The binding site on this archaeal flavoprotein poses a problem of mixed chemistry. A binder must cover nonpolar side chains spread over a helix and neighbouring strands while accommodating the polar and charged groups around them. The candidate here is a two-helix minibinder of 64 residues. All structures and changes in binding are computed, not measured.

Target sequence: MTRKSTPHVVALCGSLRDESRTNVALESLLATARETGATTELVDLRSYELPSLHAVESEPPDADRLRATIADADSVALGTPNYHGSYAGSLKNALDYCRREEFAGTTVGLLEVAGGEFPGSAIDHLRTVSRTLHAWPLPTDLPSRTPTRRLPTRESPTKRSLNGFASSAATSSRTPAWRPIPRRSLEADD

Starting binder, the first lead: SKEERYEAKRQKALRLLREVLRLNAEYDDKREKGEDSEEVADELSRVTRALFATIEEKVDIMEE

A model of the two together, with the target as the first chain:
Amino acid sequence: MTRKSTPHVVALCGSLRDESRTNVALESLLATARETGATTELVDLRSYELPSLHAVESEPPDADRLRATIADADSVALGTPNYHGSYAGSLKNALDYCRREEFAGTTVGLLEVAGGEFPGSAIDHLRTVSRTLHAWPLPTDLPSRTPTRRLPTRESPTKRSLNGFASSAATSSRTPAWRPIPRRSLEADD
Amino acid sequence: SKEERYEAKRQKALRLLREVLRLNAEYDDKREKGEDSEEVADELSRVTRALFATIEEKVDIMEE
């Protein structure tokens, strides 16, 4: 495929709820992108038939469609509600069907809507997933990272990138080691 | 007014998104050429966070 000069922005919506706030936010983001001249596509997982990975014998056709859509993107926005301090299971399942080759070198923006009791935690989990897919999630907080032992990057050892993606695997806890959780804050988010 | 606050956020989101797209293209170009991209990545991160916060504020205003 010839690389377009016009940016192509893809958003994946992790909520399967009708009238999802996550969907509204992602649609607003994509509408804004189109006003700047970008082309866009919303991956609404409600319109995809993606059984749990390995629950069926052969790969569903929608897995190929998902992977092709991601591979065509210059930027991907992953939008999710916060479910129990993490991102939506439907988004995890979709990402499980994706491979490193679809995401390699793609810049990924992470959007959490309705953070609930543990705001930001879904973003932290998605950052880890994005790194394992060799996508480059944008750093959120470089000055407060705790140094960790670095793993080798995908790039050649003779040329070194020191951007925040390579060094941030263990930096992400911003909560105390332990706090009591008030009962009211255990209600579902989204 | 609600309408004026919404329009201000909409205009801010447009400015930020244009900058995100410009920085993303610059980031990709530097990486393709093997040039140092750390400063662009830092700025892209800051602008992207501001964009998403502005989008959320815009949606909040709509739902008042």

## Trial 1: L14F/E56D

Binder Leu14 rests against target Thr32 and Glu35, and binder Glu56 against target Leu111. With L14F/E56D, the binder is predicted to bind far less readily than the current lead. No reliable pose emerges, so the bulkier ring and the shorter acid both remain suspects.

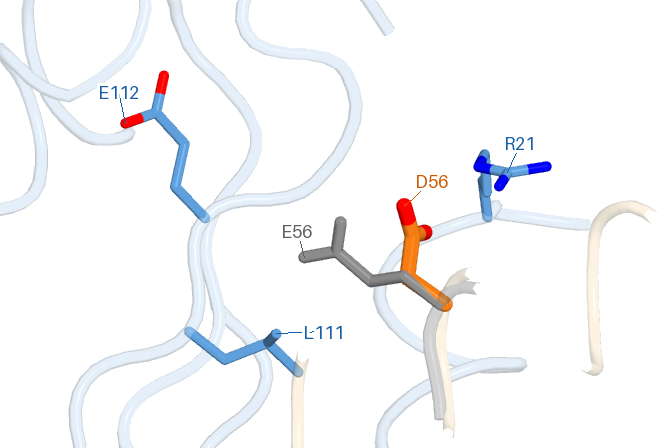
E56D laid onto the lead's pose, with the old side chain gray, the new one orange, and target Arg21, Leu111 and Glu112 blue. The close-ups each come from a single predicted structure, whose polar contacts are dashed; the text follows the consensus of the predictions, so the two can differ.

## Trial 2: R31F/V59S

Binder Arg31 lies against target Trp136, while binder Val59 covers Val24 and Ala25 on the target helix. The predicted outcome is a large loss of affinity. The binder's placement is uncertain, but serine may give up useful nonpolar contact.

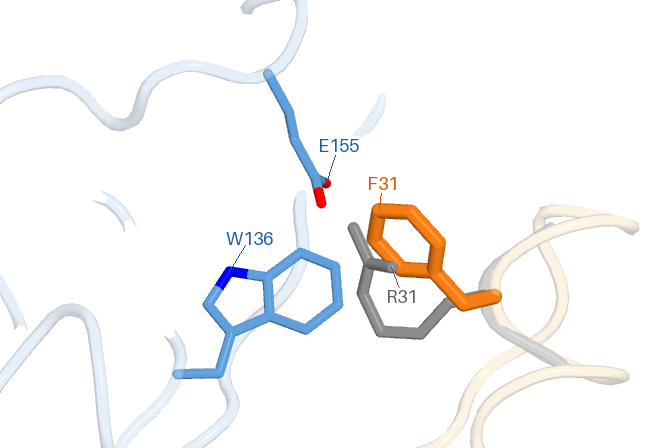
R31F overlaid on the lead's pose, with target Trp136 and Glu155.

## Trial 3: G34R/I55L/E63D

In the binder, loop residue Gly34 has no lasting contact, Ile55 sits against target Ala25, Ser28 and Leu29, and Glu63 forms a salt bridge with target Arg21. Modelled binding drops sharply. With no dependable structure, losing a flexible glycine, changing the branching at 55 and shortening the acid are all possible causes.

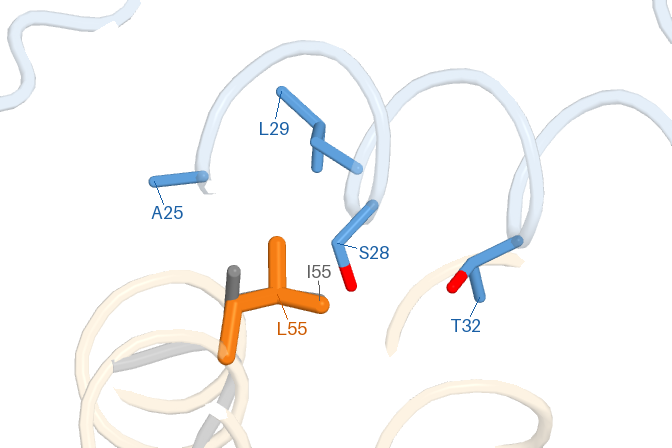
I55L overlaid on the lead's pose, with target Ala25, Ser28, Leu29 and Thr32.

## Trial 4: L44F/I55K

Binder Leu44 meets target Leu138, and binder Ile55 faces the target helix. Predicted affinity is severely compromised. The complex is poorly defined, though burying a lysine beside target Leu29 would plausibly be costly.

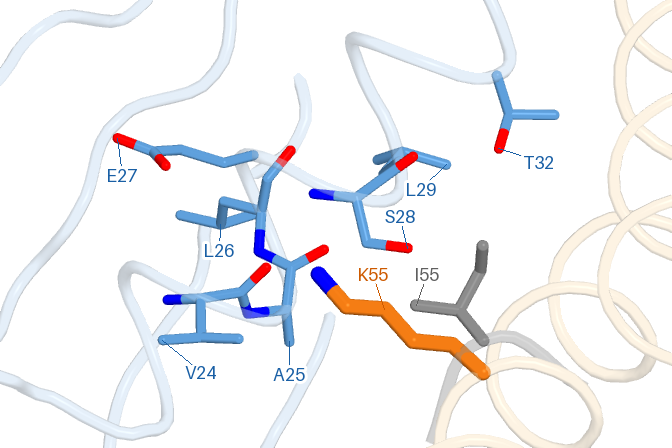
I55K overlaid on the lead's pose, with target residues including Ala25, Ser28 and Leu29.

## Trial 5: N24S/V59Y

Binder Asn24 hydrogen-bonds to target Ser75 and Thr107, and binder Val59 touches target Val24 and Ala25. The variant is expected to bind much less readily. It cannot be placed with confidence. Since serine at 59 also accompanies a large loss, that site may prefer a compact nonpolar residue.

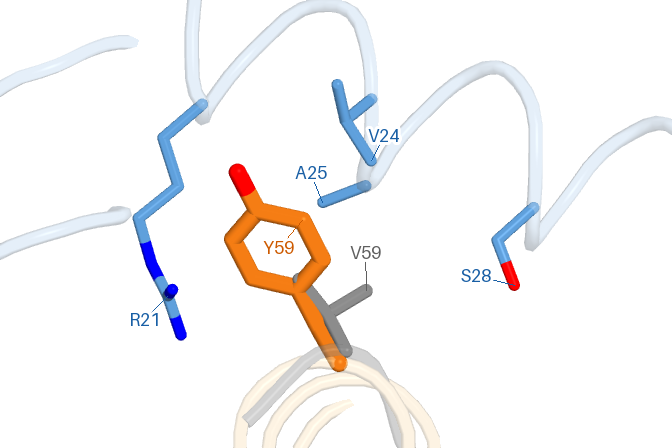
V59Y overlaid on the lead's pose, with target Arg21, Val24, Ala25 and Ser28.

## Trial 6: N24S/E56W

The edit at binder Asn24, partner of target Ser75 and Thr107, now comes with one at Glu56, beside target Leu111. The prediction is a loss of affinity. In a shifted pose, Ser24 keeps the bond to Thr107 but not Ser75, and Trp56 spreads over target Arg21, Ala25, Leu111 and Val113. The missing bond or the ring's bulk may outweigh the added contact.

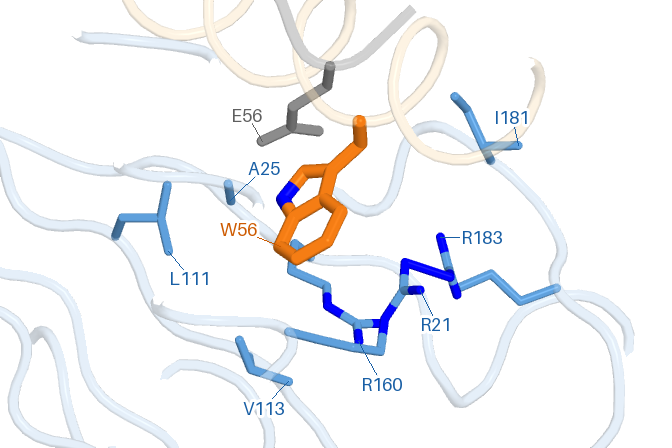
E56W with target residues including Arg21, Ala25, Leu111 and Val113.

## Trial 7: L17M/Y27W/M62Q

Binder Leu17 contacts target Thr32, Ala33 and Thr36, binder Tyr27 leans on target Trp136, and binder Met62 has no regular partner. Computed binding falls steeply. No trustworthy pose is available to explain the loss or apportion it among the edits.

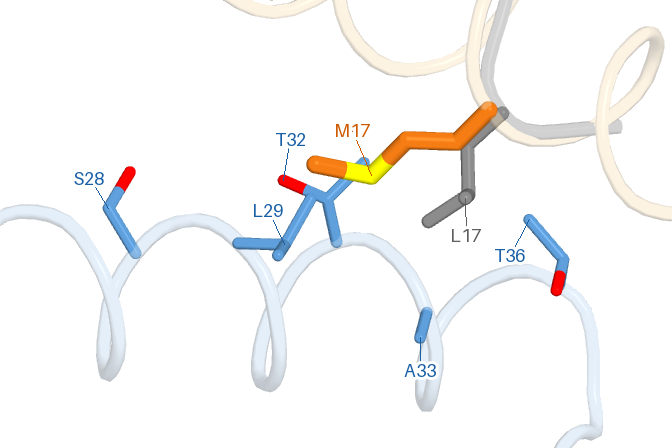
L17M overlaid on the lead's pose, with target residues including Thr32, Ala33 and Thr36.

## Trial 8: L14Y/D28A

Binder Leu14 touches target Thr32 and Glu35, while binder Asp28 only grazes target Gly105 and Thr107. Modelled affinity is reduced. The binder moves, and Tyr14 meets target Glu35 and Thr36, leaving Thr32. Binder Ala28 reaches target Trp136 and binder Tyr27 gains target Leu138, evidently without compensating. Together with trial 1, this hints that rings fit poorly at 14.

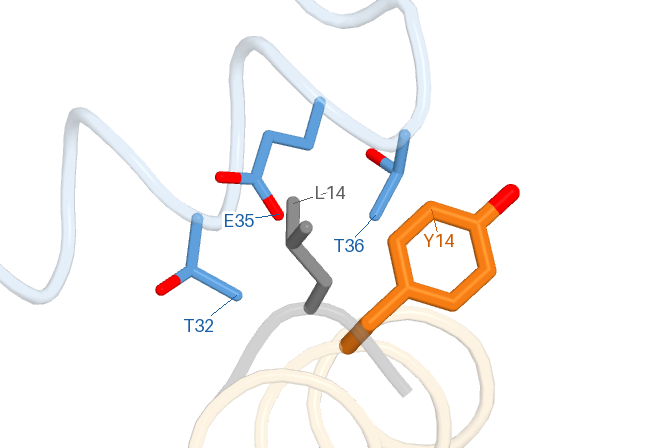
L14Y with target Thr32, Glu35 and Thr36.

## Trial 9: R18E/E38D/E63K

On the binder, Arg18 lies against target Thr36, Glu38 makes no persistent contact, and Glu63 pairs with target Arg21. The binder is now predicted to bind far less readily. Its position is unresolved, but Lys63 would turn attraction to Arg21 into repulsion, a likely contributor.

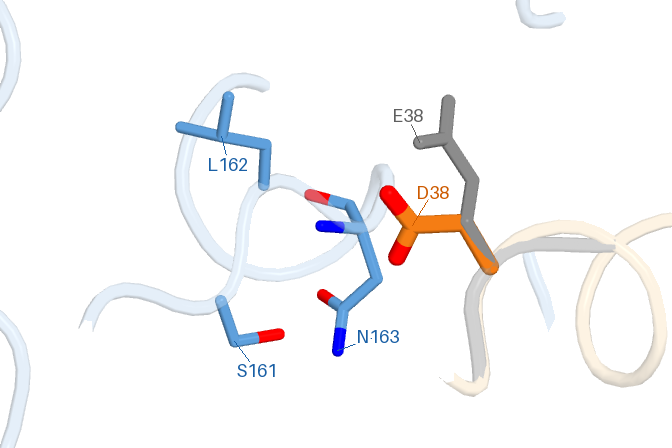
E38D overlaid on the lead's pose, with target Ser161, Leu162 and Asn163.

## Trial 10: S45K/D60Y

Binder Ser45 hydrogen-bonds to the backbone of target Pro139, and binder Asp60 forms a salt bridge with target Arg21. The computed outcome is a large loss of affinity. No convincing pose results. Both edits put large side chains in place of short polar ones, possibly disrupting either interaction.

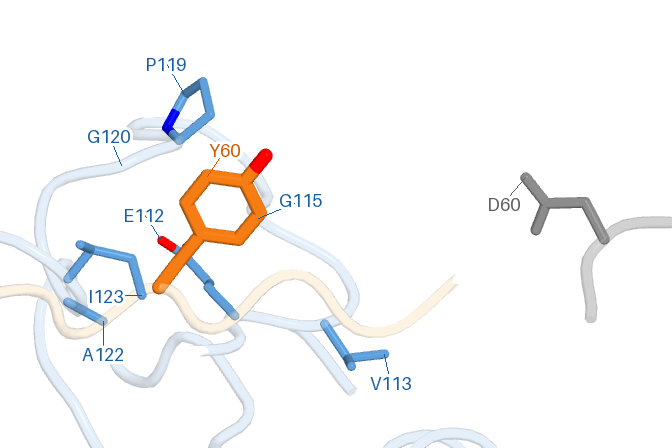
D60Y overlaid on the lead's pose, with target residues including Glu112, Val113 and Pro119.

## Trial 11: D42V/E56L

Binder Asp42 has no stable partner, and binder Glu56 abuts target Leu111. Predicted binding rises sharply, and this variant becomes the current lead. The pose shifts, with Leu56 against Leu111 and Val42 still unengaged. Leucine probably suits this nonpolar strand surface better than an acid, without tryptophan's bulk, although removing the charge at 42 may also help.

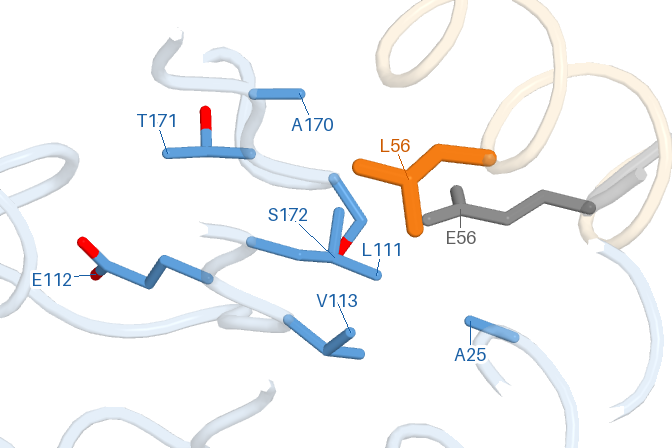
E56L with target residues including Ala25, Leu111 and Val113.

## Trial 12: A13I/Y27V/I55Y

In the current lead, Ala13 brushes target Thr32, Tyr27 now rests on target Thr107, and Ile55 still meets target Ala25, Ser28 and Leu29. Expected affinity is greatly diminished. There is no reliable pose, but leucine, lysine and tyrosine at 55 all accompany large losses, suggesting a close fit for isoleucine. None is tested alone.

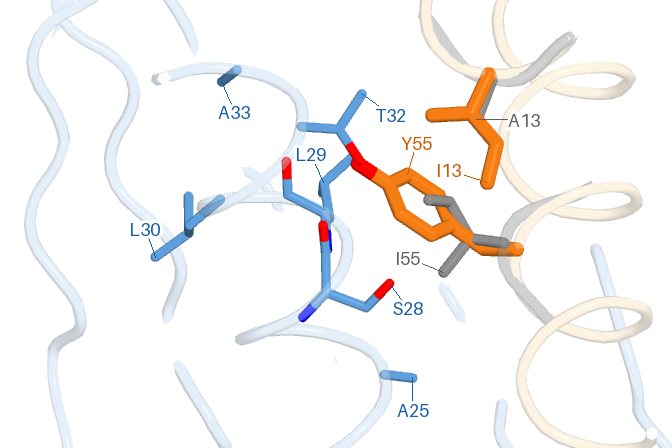
I55Y/A13I overlaid on the lead's pose, with target residues including Ala25, Ser28, Leu29 and Thr32.

## Trial 13: L17M/Y27F

Binder Leu17 lies along target Thr32, Ala33 and Thr36, and binder Tyr27 touches target Thr107. The variant is predicted to bind more readily and becomes the current lead. As the pose adjusts, both positions keep their partners, while Met17 adds target Leu29 and Phe27 adds target Trp136. Binder Asp28 also comes close to the like-charged target Asp74.

Flexible methionine and a ring without a hydroxyl may fit these surfaces more closely. Because trial 7 also contains L17M, its loss probably reflects the accompanying edits or the earlier background.

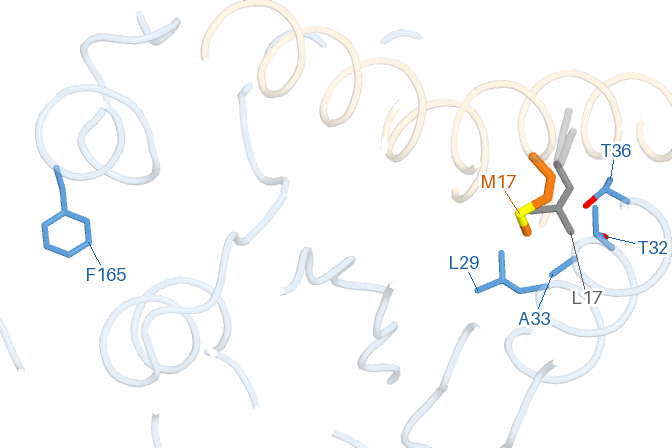
L17M with target Leu29, Thr32, Ala33, Thr36 and Phe165.

## Trial 14: D28K/A41L/V42R

Binder Asp28 sits near target Asp74, binder Ala41 touches target Trp136, and binder Val42 has no consistent contact. The predicted outcome is a gain of affinity, and all three edits pass into the current lead. Lys28 forms a salt bridge with Asp74, Leu41 stays on Trp136, and Arg42 skims target Pro143.

The pose shifts too, so that binder Ser45 bonds to the backbone of target Thr140, binder Arg49 meets target Pro139, and binder Leu56 reaches target Val113. Replacing repulsion with attraction is a plausible reason for the gain, though D28K is not isolated.

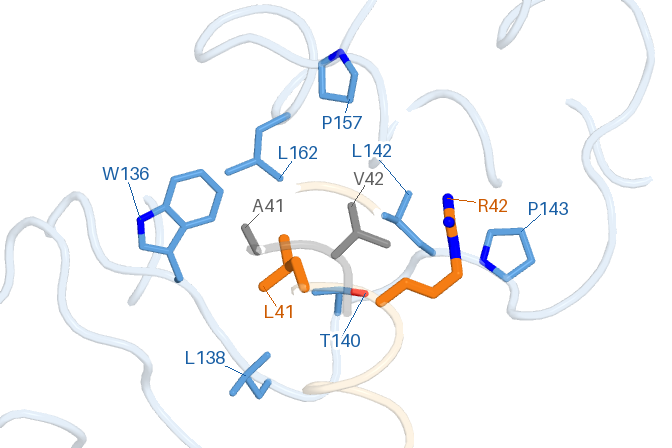
A41L/V42R with target residues including Trp136, Leu138, Thr140 and Pro143.

## Trial 15: E38L/R49F

Binder Glu38 lacks a steady partner, and binder Arg49 rests on target Pro139. Modelled binding holds about steady, so the current lead stays. Leu38 makes glancing contact with target Leu142, and Phe49 keeps no lasting contact. The contact with Pro139 therefore seems to contribute little.

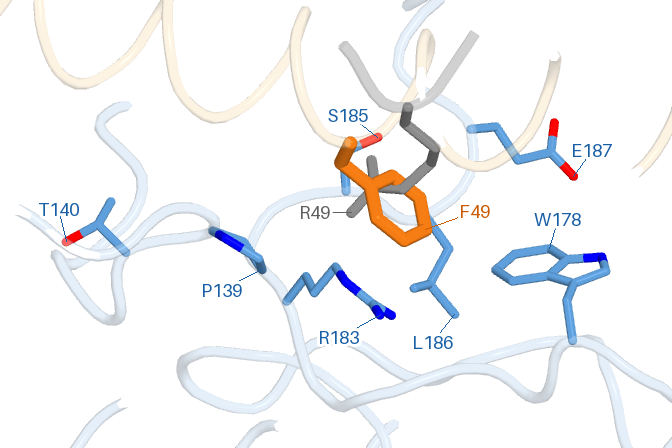
R49F with target residues including Pro139 and Thr140.

## Trial 16: R10T/L14N

Binder Arg10 forms a salt bridge with target Glu35, and binder Leu14 touches target Thr32 and Glu35. Predicted affinity is essentially unaltered, and the edits are not kept. Thr10 loses the bridge, and Asn14 moves to target Thr36.

Elsewhere in the binder, Leu21 gains target Thr36 and Ala38, Lys58 loses its hydrogen bond to target Ser28, and Arg42 approaches the like-charged target Arg145. These changes may cancel, or this end of the interface may simply be tolerant.

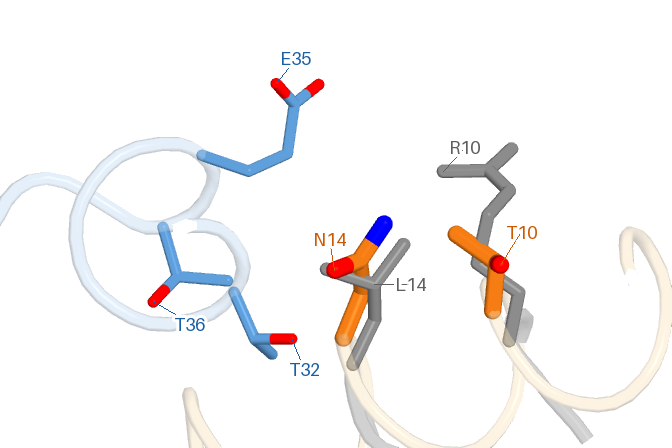
L14N/R10T with target Thr32, Glu35 and Thr36.

## The best design and the target's preferences

The best design comes from trial 14. It differs from the start by L17M/Y27F/D28K/A41L/D42R/E56L and is predicted to bind far better, with a confidently modelled interface.

Its sequence: SKEERYEAKRQKALRLMREVLRLNAEFKDKREKGEDSEEVLRELSRVTRALFATILEKVDIMEE

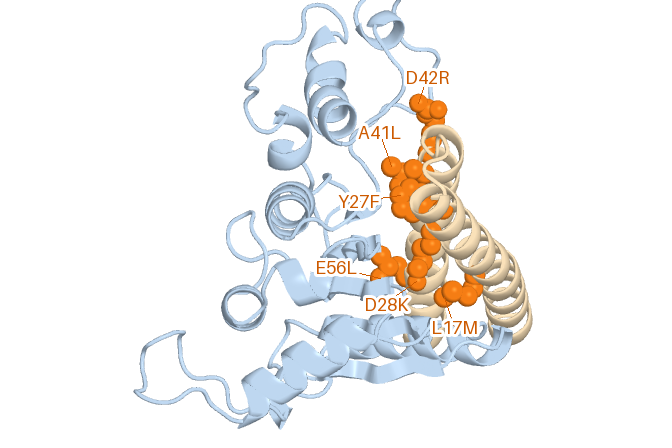
The whole final complex, with the target pale blue, the binder pale orange and the side chains that differ from the start as orange spheres.

The predictions favor a nonpolar core. Binder Met17, Leu51, Phe52 and Ile55 gather around target Leu29, binder Leu56 covers target Leu111 and Val113, and binder Val59 meets target Val24. Further along, binder Phe27, Arg31 and Leu41 contact target Trp136, while binder Leu44 and Thr48 cover target Leu138.

Around that core, they favor complementary polar groups: acids at binder 60 and 63 for target Arg21, a positive charge at 28 for target Asp74, and small hydrogen-bonding residues at 24 and 45 for target Thr107 and the Thr140 backbone. Binder positions 10, 38 and 49 appear more forgiving.

Since every trial combines edits, the cautions are inferences. The predictions argue against replacing binder Ile55 or Val59, placing an acid at 56, using aromatic rings at 14 or tryptophan at 27 or 56, and disturbing the acids that face target Arg21.